# Antibody Fv variants against PRTRC system protein C

Target, PRTRC system protein C from Lentisphaerota: MSSENTNTPAKRTFRFNGMVLDDPDPNMTPEKVLEFYTPLHAELNNSVIKGPSIGADGTKTYKIEVKIGDNN

Starting Fv, heavy chain (HC) and light chain (LC), each numbered sequentially: VH: QVQLVQSGAEVKKPGASVKVSCKAFGYTSTNYYIHWVRQAPGQGLEWVGWILPAIDYARYAQKFQGRVTMTRDTSISTAYMELSRLRSDDTAVYYCARKPTFGNPRPMSWGQGTMVTVSS VL: DIQMTQSPSSVSASVGDRVTIACQASQYIDDLLNWYQQRPGKAPQLLIYAADNLESGVPSRFSGSGSGTDFTLTINSLQPEDFATYYCQQLIDAPYTFGGGTKLEIK

Co-folded model of the target and the binder:
Amino acid sequence: MSSENTNTPAKRTFRFNGMVLDDPDPNMTPEKVLEFYTPLHAELNNSVIKGPSIGADGTKTYKIEVKIGDNN
Amino acid sequence: QVQLVQSGAEVKKPGASVKVSCKAFGYTSTNYYIHWVRQAPGQGLEWVGWILPAIDYARYAQKFQGRVTMTRDTSISTAYMELSRLRSDDTAVYYCARKPTFGNPRPMSWGQGTMVTVSS
Amino acid sequence: DIQMTQSPSSVSASVGDRVTIACQASQYIDDLLNWYQQRPGKAPQLLIYAADNLESGVPSRFSGSGSGTDFTLTINSLQPEDFATYYCQQLIDAPYTFGGGTKLEIK
Repeated sequence: MSSENTNTPAKRTFRFNGMVLDDPDPNMTPEKVLEFYTPLHAELNNSVIKGPSIGADGTKTYKIEVKIGDNN
Repeated sequence: QVQLVQSGAEVKKPGASVKVSCKAFGYTSTNYYIHWVRQAPGQGLEWVGWILPAIDYARYAQKFQGRVTMTRDTSISTAYMELSRLRSDDTAVYYCARKPTFGNPRPMSWGQGTMVTVSS
Repeated sequence: DIQMTQSPSSVSASVGDRVTIACQASQYIDDLLNWYQQRPGKAPQLLIYAADNLESGVPSRFSGSGSGTDFTLTINSLQPEDFATYYCQQLIDAPYTFGGGTKLEIK
């Protein structure tokens, strides 16, 4: 990391099964982002958010994963 | 395949408001964004914002914050963009475009555009 | 805001030529970049999504490449219907900005 880099907000991405979900609001926590999408996609009802993984440019990648066998 | 049909051309005076509609045909899912993009005559494309009709949630470019409102009526599969306090530099073709919230390789469909002319 | 710089702003080419259009982001955008074609008087149409994925129904002579900040749209064996304006757009962070466009004209 160089001290000459311009100050830009860290970016983040959200992935589910390799697909990208648009970030609805950078001020939402990742957990709120998952809650935001759950009404639109029933497969997310039993999911958790994992990460972040940090890319070389500082980009945070969050993965949404379905919990297997978590309920009854 | 989704088709998006927009309302007709509008001529407005400075200071007025305009409301453009975008009706979707051939697709009933609520799992999509409606983006609004404008193009001034002879110029490039400028993103205005998006609405997620299923939950009535919109996000706007900062440039338009306070002047633009995006709404929807899901019963008729229609999204709206209203721009207030119009100025001559708001003269543009306004496009709606659909992007699914999930789905690689979901197509991005565009409306035909609505010309809004602001002149005294 | 993330600035998208497209080059060239215009290009003259002949049917059968190979044309390359560049797009550079002011910040890393991963592979979250779309390419659009806009014919005169028409709405833009999606060609390439996520940098290198060809949209359904788009001819295979179109291809995209790149990730991070540097991206390329390539048209192999240019056809008469390809004379249009091409735009890139980043989709990592709002406002989802476009490049300034590249007008492809017949020579």

All structures and effects on binding were computed predictions, not measurements.

## HC CDR2 and CDR3

The first design, HC Y57E, was predicted to weaken binding relative to the starting Fv, which remained the baseline. HC Tyr57 had rested against target Pro24, Met28 and Phe36. A charged glutamate probably suited this nonpolar patch poorly, although the variant could not be placed reliably.

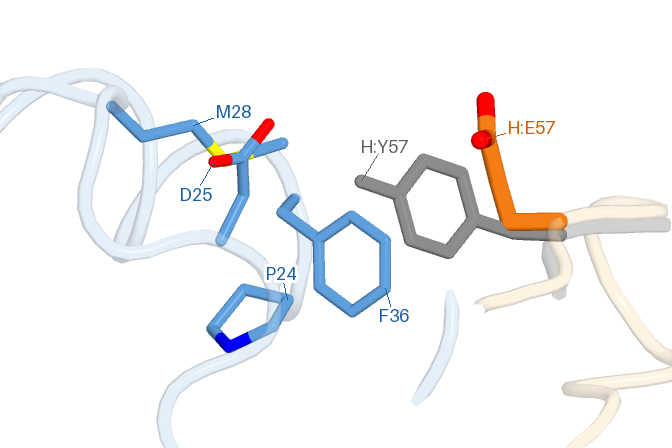
HC Y57E overlaid on the baseline pose, with the old side chain gray, the new one orange, and target Pro24, Met28 and Phe36 blue. The close-ups each come from a single predicted structure, whose polar contacts are dashed; the text follows the consensus of the predictions, so the two can differ.

With HC W50M/Y57I/T101L, the modelled interface deteriorated sharply. HC Trp50 and Tyr57 had both covered target Pro24, and HC Thr101 had hydrogen-bonded to target His41. No dependable pose emerged, and the loss could not be apportioned among the swaps.

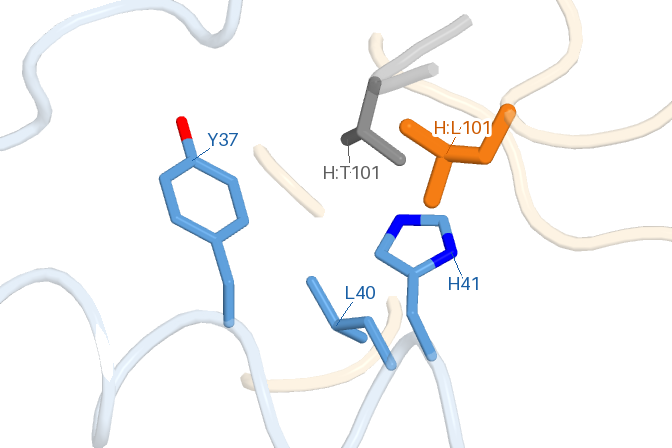
HC T101L overlaid on the baseline pose near target Tyr37, Leu40 and His41.

HC L52I was predicted to strengthen binding and became the baseline. Isoleucine touched target Phe36 and Leu40 as leucine had, while HC Trp50 gained packing and a hydrogen bond with target Asp22. Branching closer to the backbone may have helped seat the neighbouring residues.

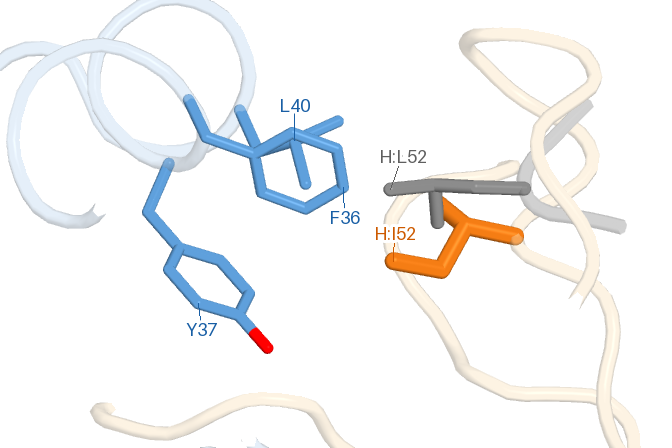
HC L52I beside target Phe36, Tyr37 and Leu40.

HC W50P/A58L/F102Y scored far below the baseline. It removed the HC Trp50 ring from target Asp22 and Pro24 and added a hydroxyl where HC Phe102 had met target Phe16, Leu21, His41 and Leu44; HC Ala58 had made no consistent contact. Proline may also have distorted the backbone, but the pose was uncertain and no swap was isolated.

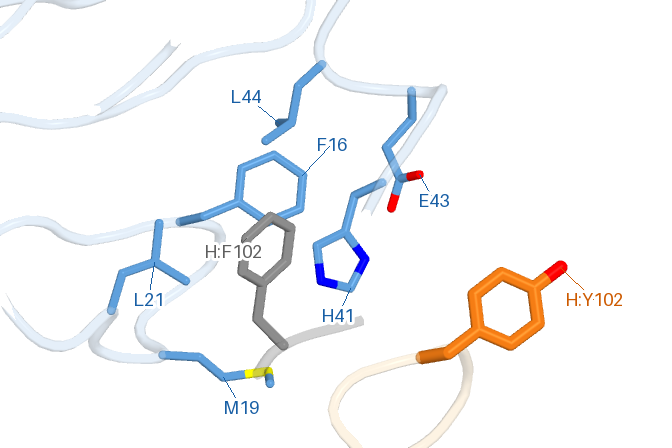
HC F102Y overlaid on the baseline pose among target Phe16, Leu21, His41 and Leu44.

HC F102L gave a predicted gain and was carried forward. Leucine kept the contacts with target Phe16, Leu21 and His41, and exchanged Leu44 for Met19 and Glu43. LC Tyr96 also gained a hydrogen bond to target Asp22, and LC Ile2 reached target Lys11. This largely hydrophobic pocket apparently did not require an aromatic ring.

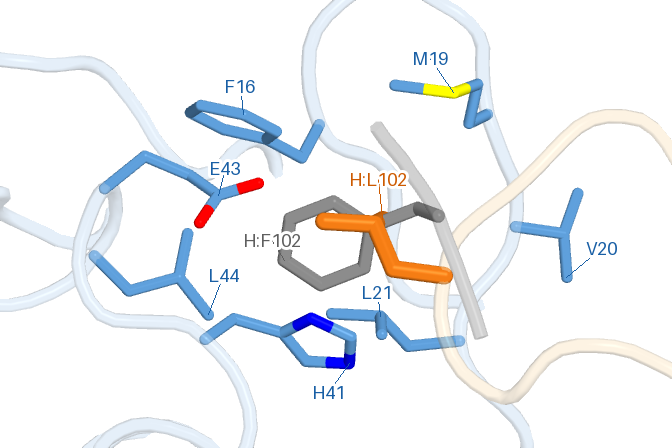
HC F102L among target Phe16, Met19, Leu21, His41, Glu43 and Leu44.

## The LC edge and HC loop tips

HC N104L with LC D30L was predicted to stabilize the complex, and both swaps entered the baseline. HC residue 104 only grazed target Met19 before and after. LC Leu30 gave up the aspartate's salt bridge to target Arg15 for glancing contact with Thr13, Arg15 and Thr61. Target Val20 lost contact with LC Leu32 but gained a main-chain hydrogen bond with HC Gly103. The new side chains' own contacts did not explain the gain.

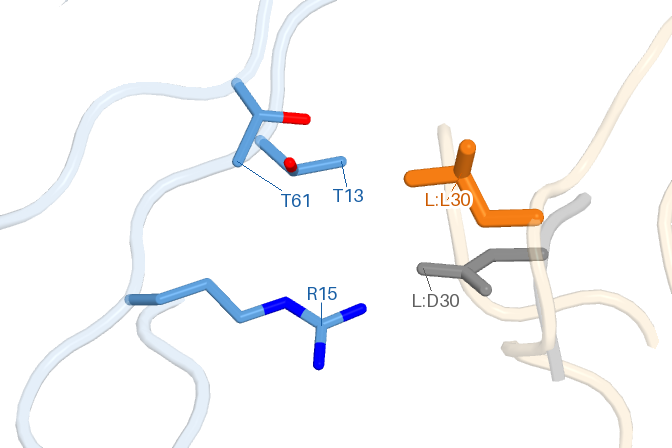
LC D30L near target Thr13, Arg15 and Thr61.

Combining HC I55K with LC Q27I/I92R produced a large predicted loss. HC Lys55 still lay against target Phe36 and Leu40, but brought a charge to a nonpolar surface. LC Ile27 lost the glutamine's hydrogen bond to target Lys11. LC Arg92 traded packing against target Lys11 and Thr13 for a salt bridge to Asp57 and hydrogen bonds to Thr59 and the Ala10 backbone. These new polar links evidently did not offset the combined costs.

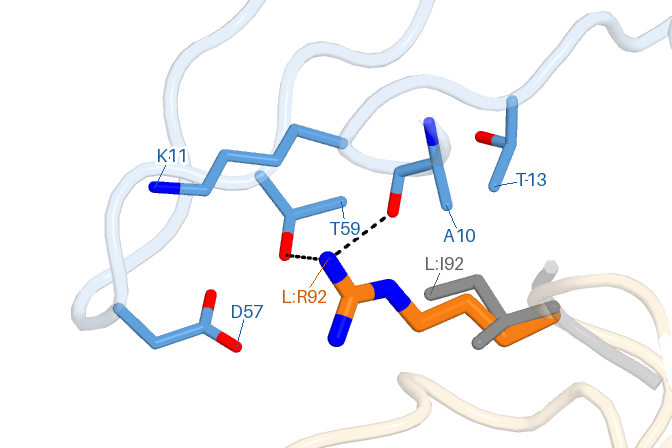
LC I92R with target Ala10, Lys11, Thr13, Asp57 and Thr59.

## Around target Asp22

HC W50K left predicted binding essentially unchanged and was not retained. Tryptophan had hydrogen-bonded to target Asp22 and covered Pro24; lysine formed a salt bridge with Asp22 and bonded to the Asp23 backbone. HC Lys99 lost its own bridge to target Asp22 while HC Arg59 gained one to target Asp25, suggesting a redistribution of charge pairs without net benefit.

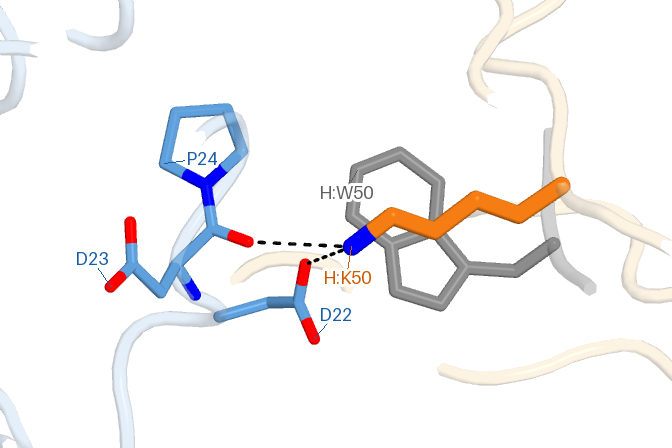
HC W50K beside target Asp22, Asp23 and Pro24.

HC Y33R was predicted to destabilize the complex severely. Tyrosine had hydrogen-bonded to target Tyr37 and the Asp22 backbone. Arginine replaced these bonds with a salt bridge to Asp22, which also lost its hydrogen bond from HC Trp50. Complementary charge seemed a poor substitute for this network.

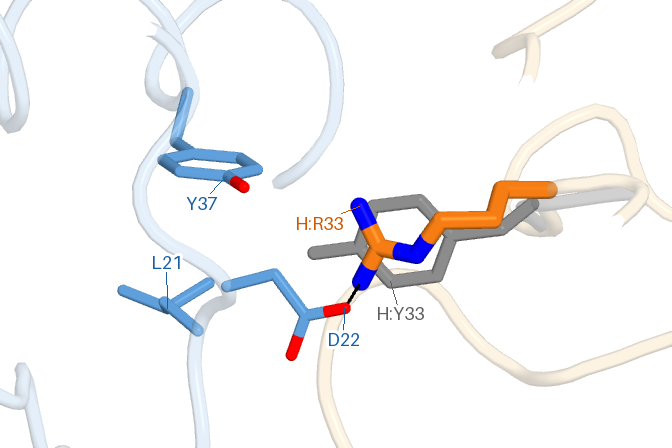
HC Y33R with target Leu21, Asp22 and Tyr37.

## The target's helical surface and adjoining loops

The design pairing HC I52M with LC Y28E scored below the baseline. Methionine kept target Phe36 but contacted Tyr37 instead of Leu40. LC Glu28 stayed against target Asp57 and added a backbone hydrogen bond. Either the shifted packing or the proximity of like charges could have been responsible.

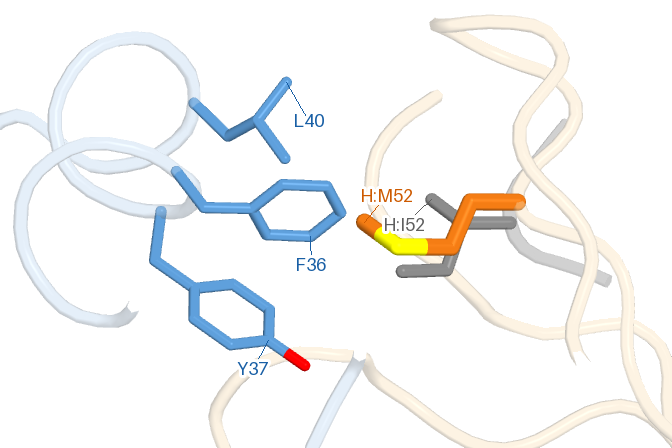
HC I52M beside target Phe36, Tyr37 and Leu40.

HC Y57I on its own was predicted to weaken binding. Isoleucine still reached target Phe36 but lost the tyrosine's packing and backbone hydrogen bond at Pro24. HC Tyr33 and Trp50 also lost hydrogen bonds to target Asp22, so the tyrosine may have helped hold this whole target loop in place.

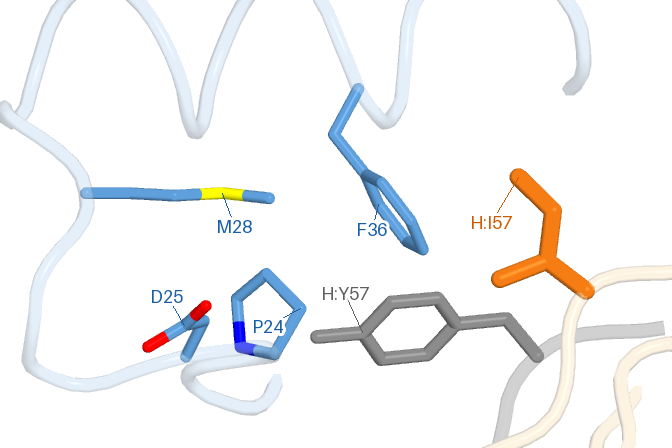
HC Y57I near target Pro24, Met28 and Phe36.

After HC N31L/Y33F/L102I, the modelled interface deteriorated. HC Leu31 touched target Leu40 and His41 but lacked the asparagine's bond to the Leu40 backbone. HC Phe33 stayed against target Asp22 without the tyrosine's hydrogen bonds, and HC Ile102 gained target Leu44 while losing Phe16 and Glu43. Lost polar anchoring was plausible as a cause but inseparable from the pocket change.

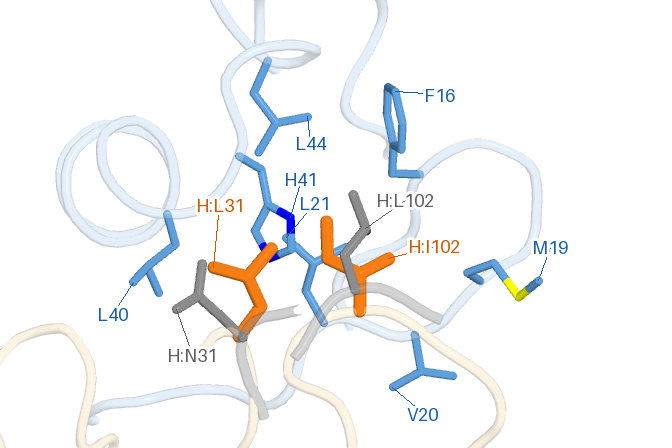
HC N31L/L102I with target Phe16, Met19, Leu21, Leu40, His41 and Leu44.

HC I55T/L104F scored about level with the baseline, which was kept. Threonine retained target Leu40 but not Phe36, and HC residue 104 brushed target Gly18 instead of Met19. Both positions appeared fairly tolerant, unless opposing effects cancelled.

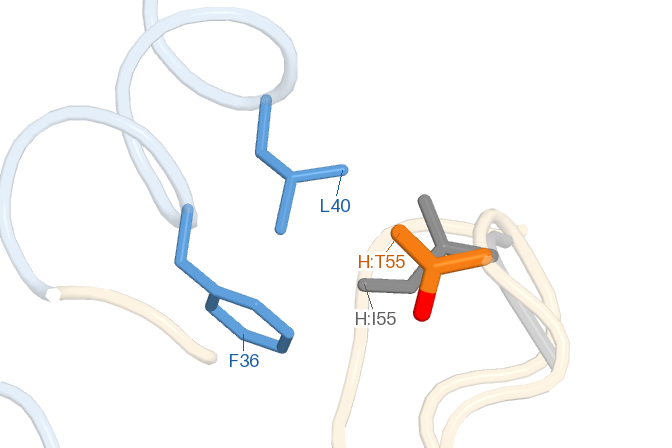
HC I55T beside target Phe36 and Leu40.

For HC R59N, the result was a predicted loss. Arginine had hydrogen-bonded to the backbone of target Asp23, whereas asparagine merely skimmed Asp23 and Pro24, probably being too short to make the bond.

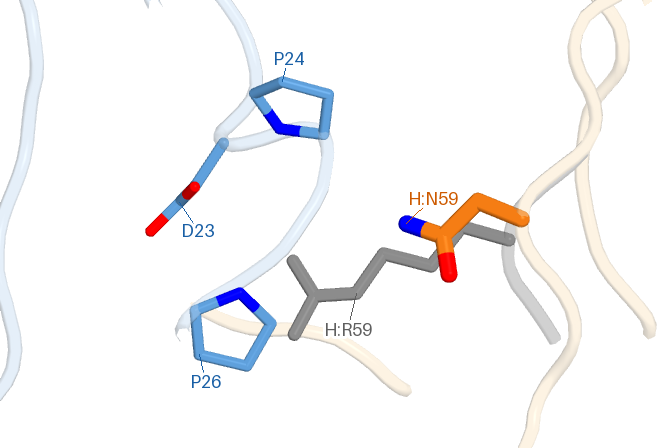
HC R59N near target Asp23, Pro24 and Pro26.

With HC I55L/L102F/G103S, the modelled interface improved, and this design became the baseline. HC Leu55 added target Pro39 to Phe36 and Leu40. The restored HC Phe102 left target Met19 and Glu43 but reached Tyr37, Leu40 and Leu44, while HC Leu104 settled against target Met19. Hydrogen bonds from HC Gly103 to target Val20 and from HC Thr101 to target His41 disappeared. Broader hydrophobic packing may have compensated, but leucine had earlier scored above phenylalanine at HC 102, so the ring alone could not be credited.

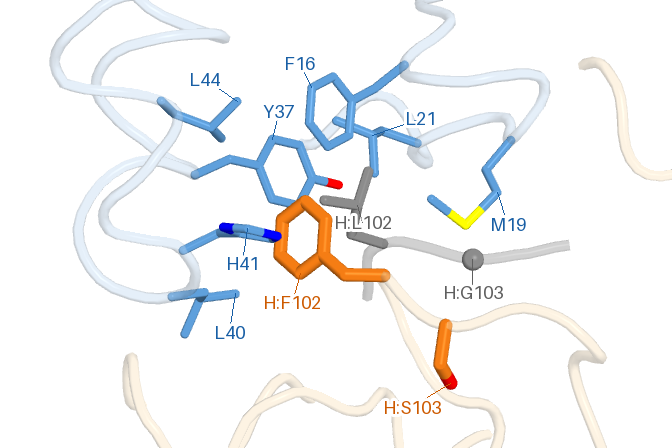
HC L102F/G103S among target Phe16, Met19, Leu21, Tyr37, Leu40, His41 and Leu44.

HC N31Y made no appreciable difference to predicted binding and was not adopted. Tyrosine stayed against target Leu40 without the asparagine's backbone hydrogen bond, suggesting that this bond was dispensable or offset by the ring's packing.

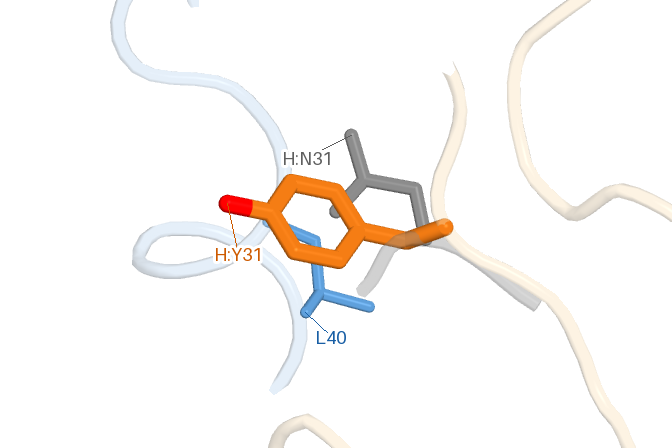
HC N31Y beside target Leu40.

HC I52L/R59S was predicted to weaken binding greatly. Leucine preserved the contacts with target Phe36 and Leu40, but serine lost the arginine's bond to the Asp23 backbone and scarcely reached Pro24. Both swaps may have contributed, given the earlier single swaps at these positions.

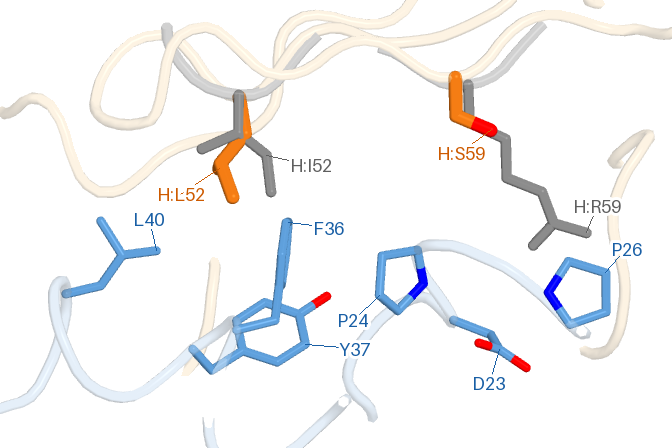
HC I52L/R59S with target Asp23, Pro24, Phe36 and Leu40.

## The whole interface

The best design carried HC L52I/I55L/G103S/N104L and LC D30L. It scored far above the starting Fv, and its interface was predicted with confidence.

Final sequence: VH: QVQLVQSGAEVKKPGASVKVSCKAFGYTSTNYYIHWVRQAPGQGLEWVGWIIPALDYARYAQKFQGRVTMTRDTSISTAYMELSRLRSDDTAVYYCARKPTFSLPRPMSWGQGTMVTVSS VL: DIQMTQSPSSVSASVGDRVTIACQASQYILDLLNWYQQRPGKAPQLLIYAADNLESGVPSRFSGSGSGTDFTLTINSLQPEDFATYYCQQLIDAPYTFGGGTKLEIK

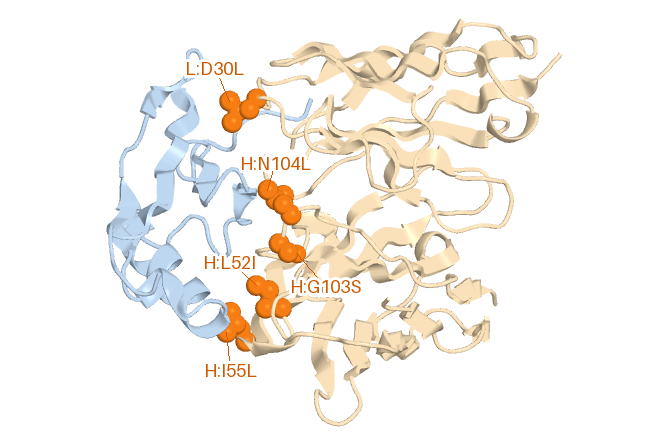
The final complex, with the target pale blue, the binder pale orange and side chains that differ from the start as orange spheres.

The predictions favored hydrophobic packing on the target's helical surface alongside well-placed hydrogen bonds to its Asp22–Pro24 loop. That loop was best served by tyrosines at HC 33 and 57 and a long hydrogen-bond donor, arginine, at HC 59; HC 50 accepted tryptophan or lysine, both able to engage target Asp22. Against target Phe36 and Leu40, isoleucine was preferred at HC 52, with leucine at HC 55 in the best combination. The pocket lined by target Phe16, Leu21 and His41 suited leucine or phenylalanine at HC 102, depending on context. HC 31 and 104 appeared more permissive, while LC Gln27 and Ile92 held the edge at target Lys11.

The predictions disfavored replacing HC Tyr33 or Tyr57 and shortening HC Arg59. Proline at HC 50, lysine at HC 55 and arginine at LC 92 were suspect, though seen only in combinations. An added salt bridge was no assurance of a predicted gain, particularly when it displaced existing packing or hydrogen bonds.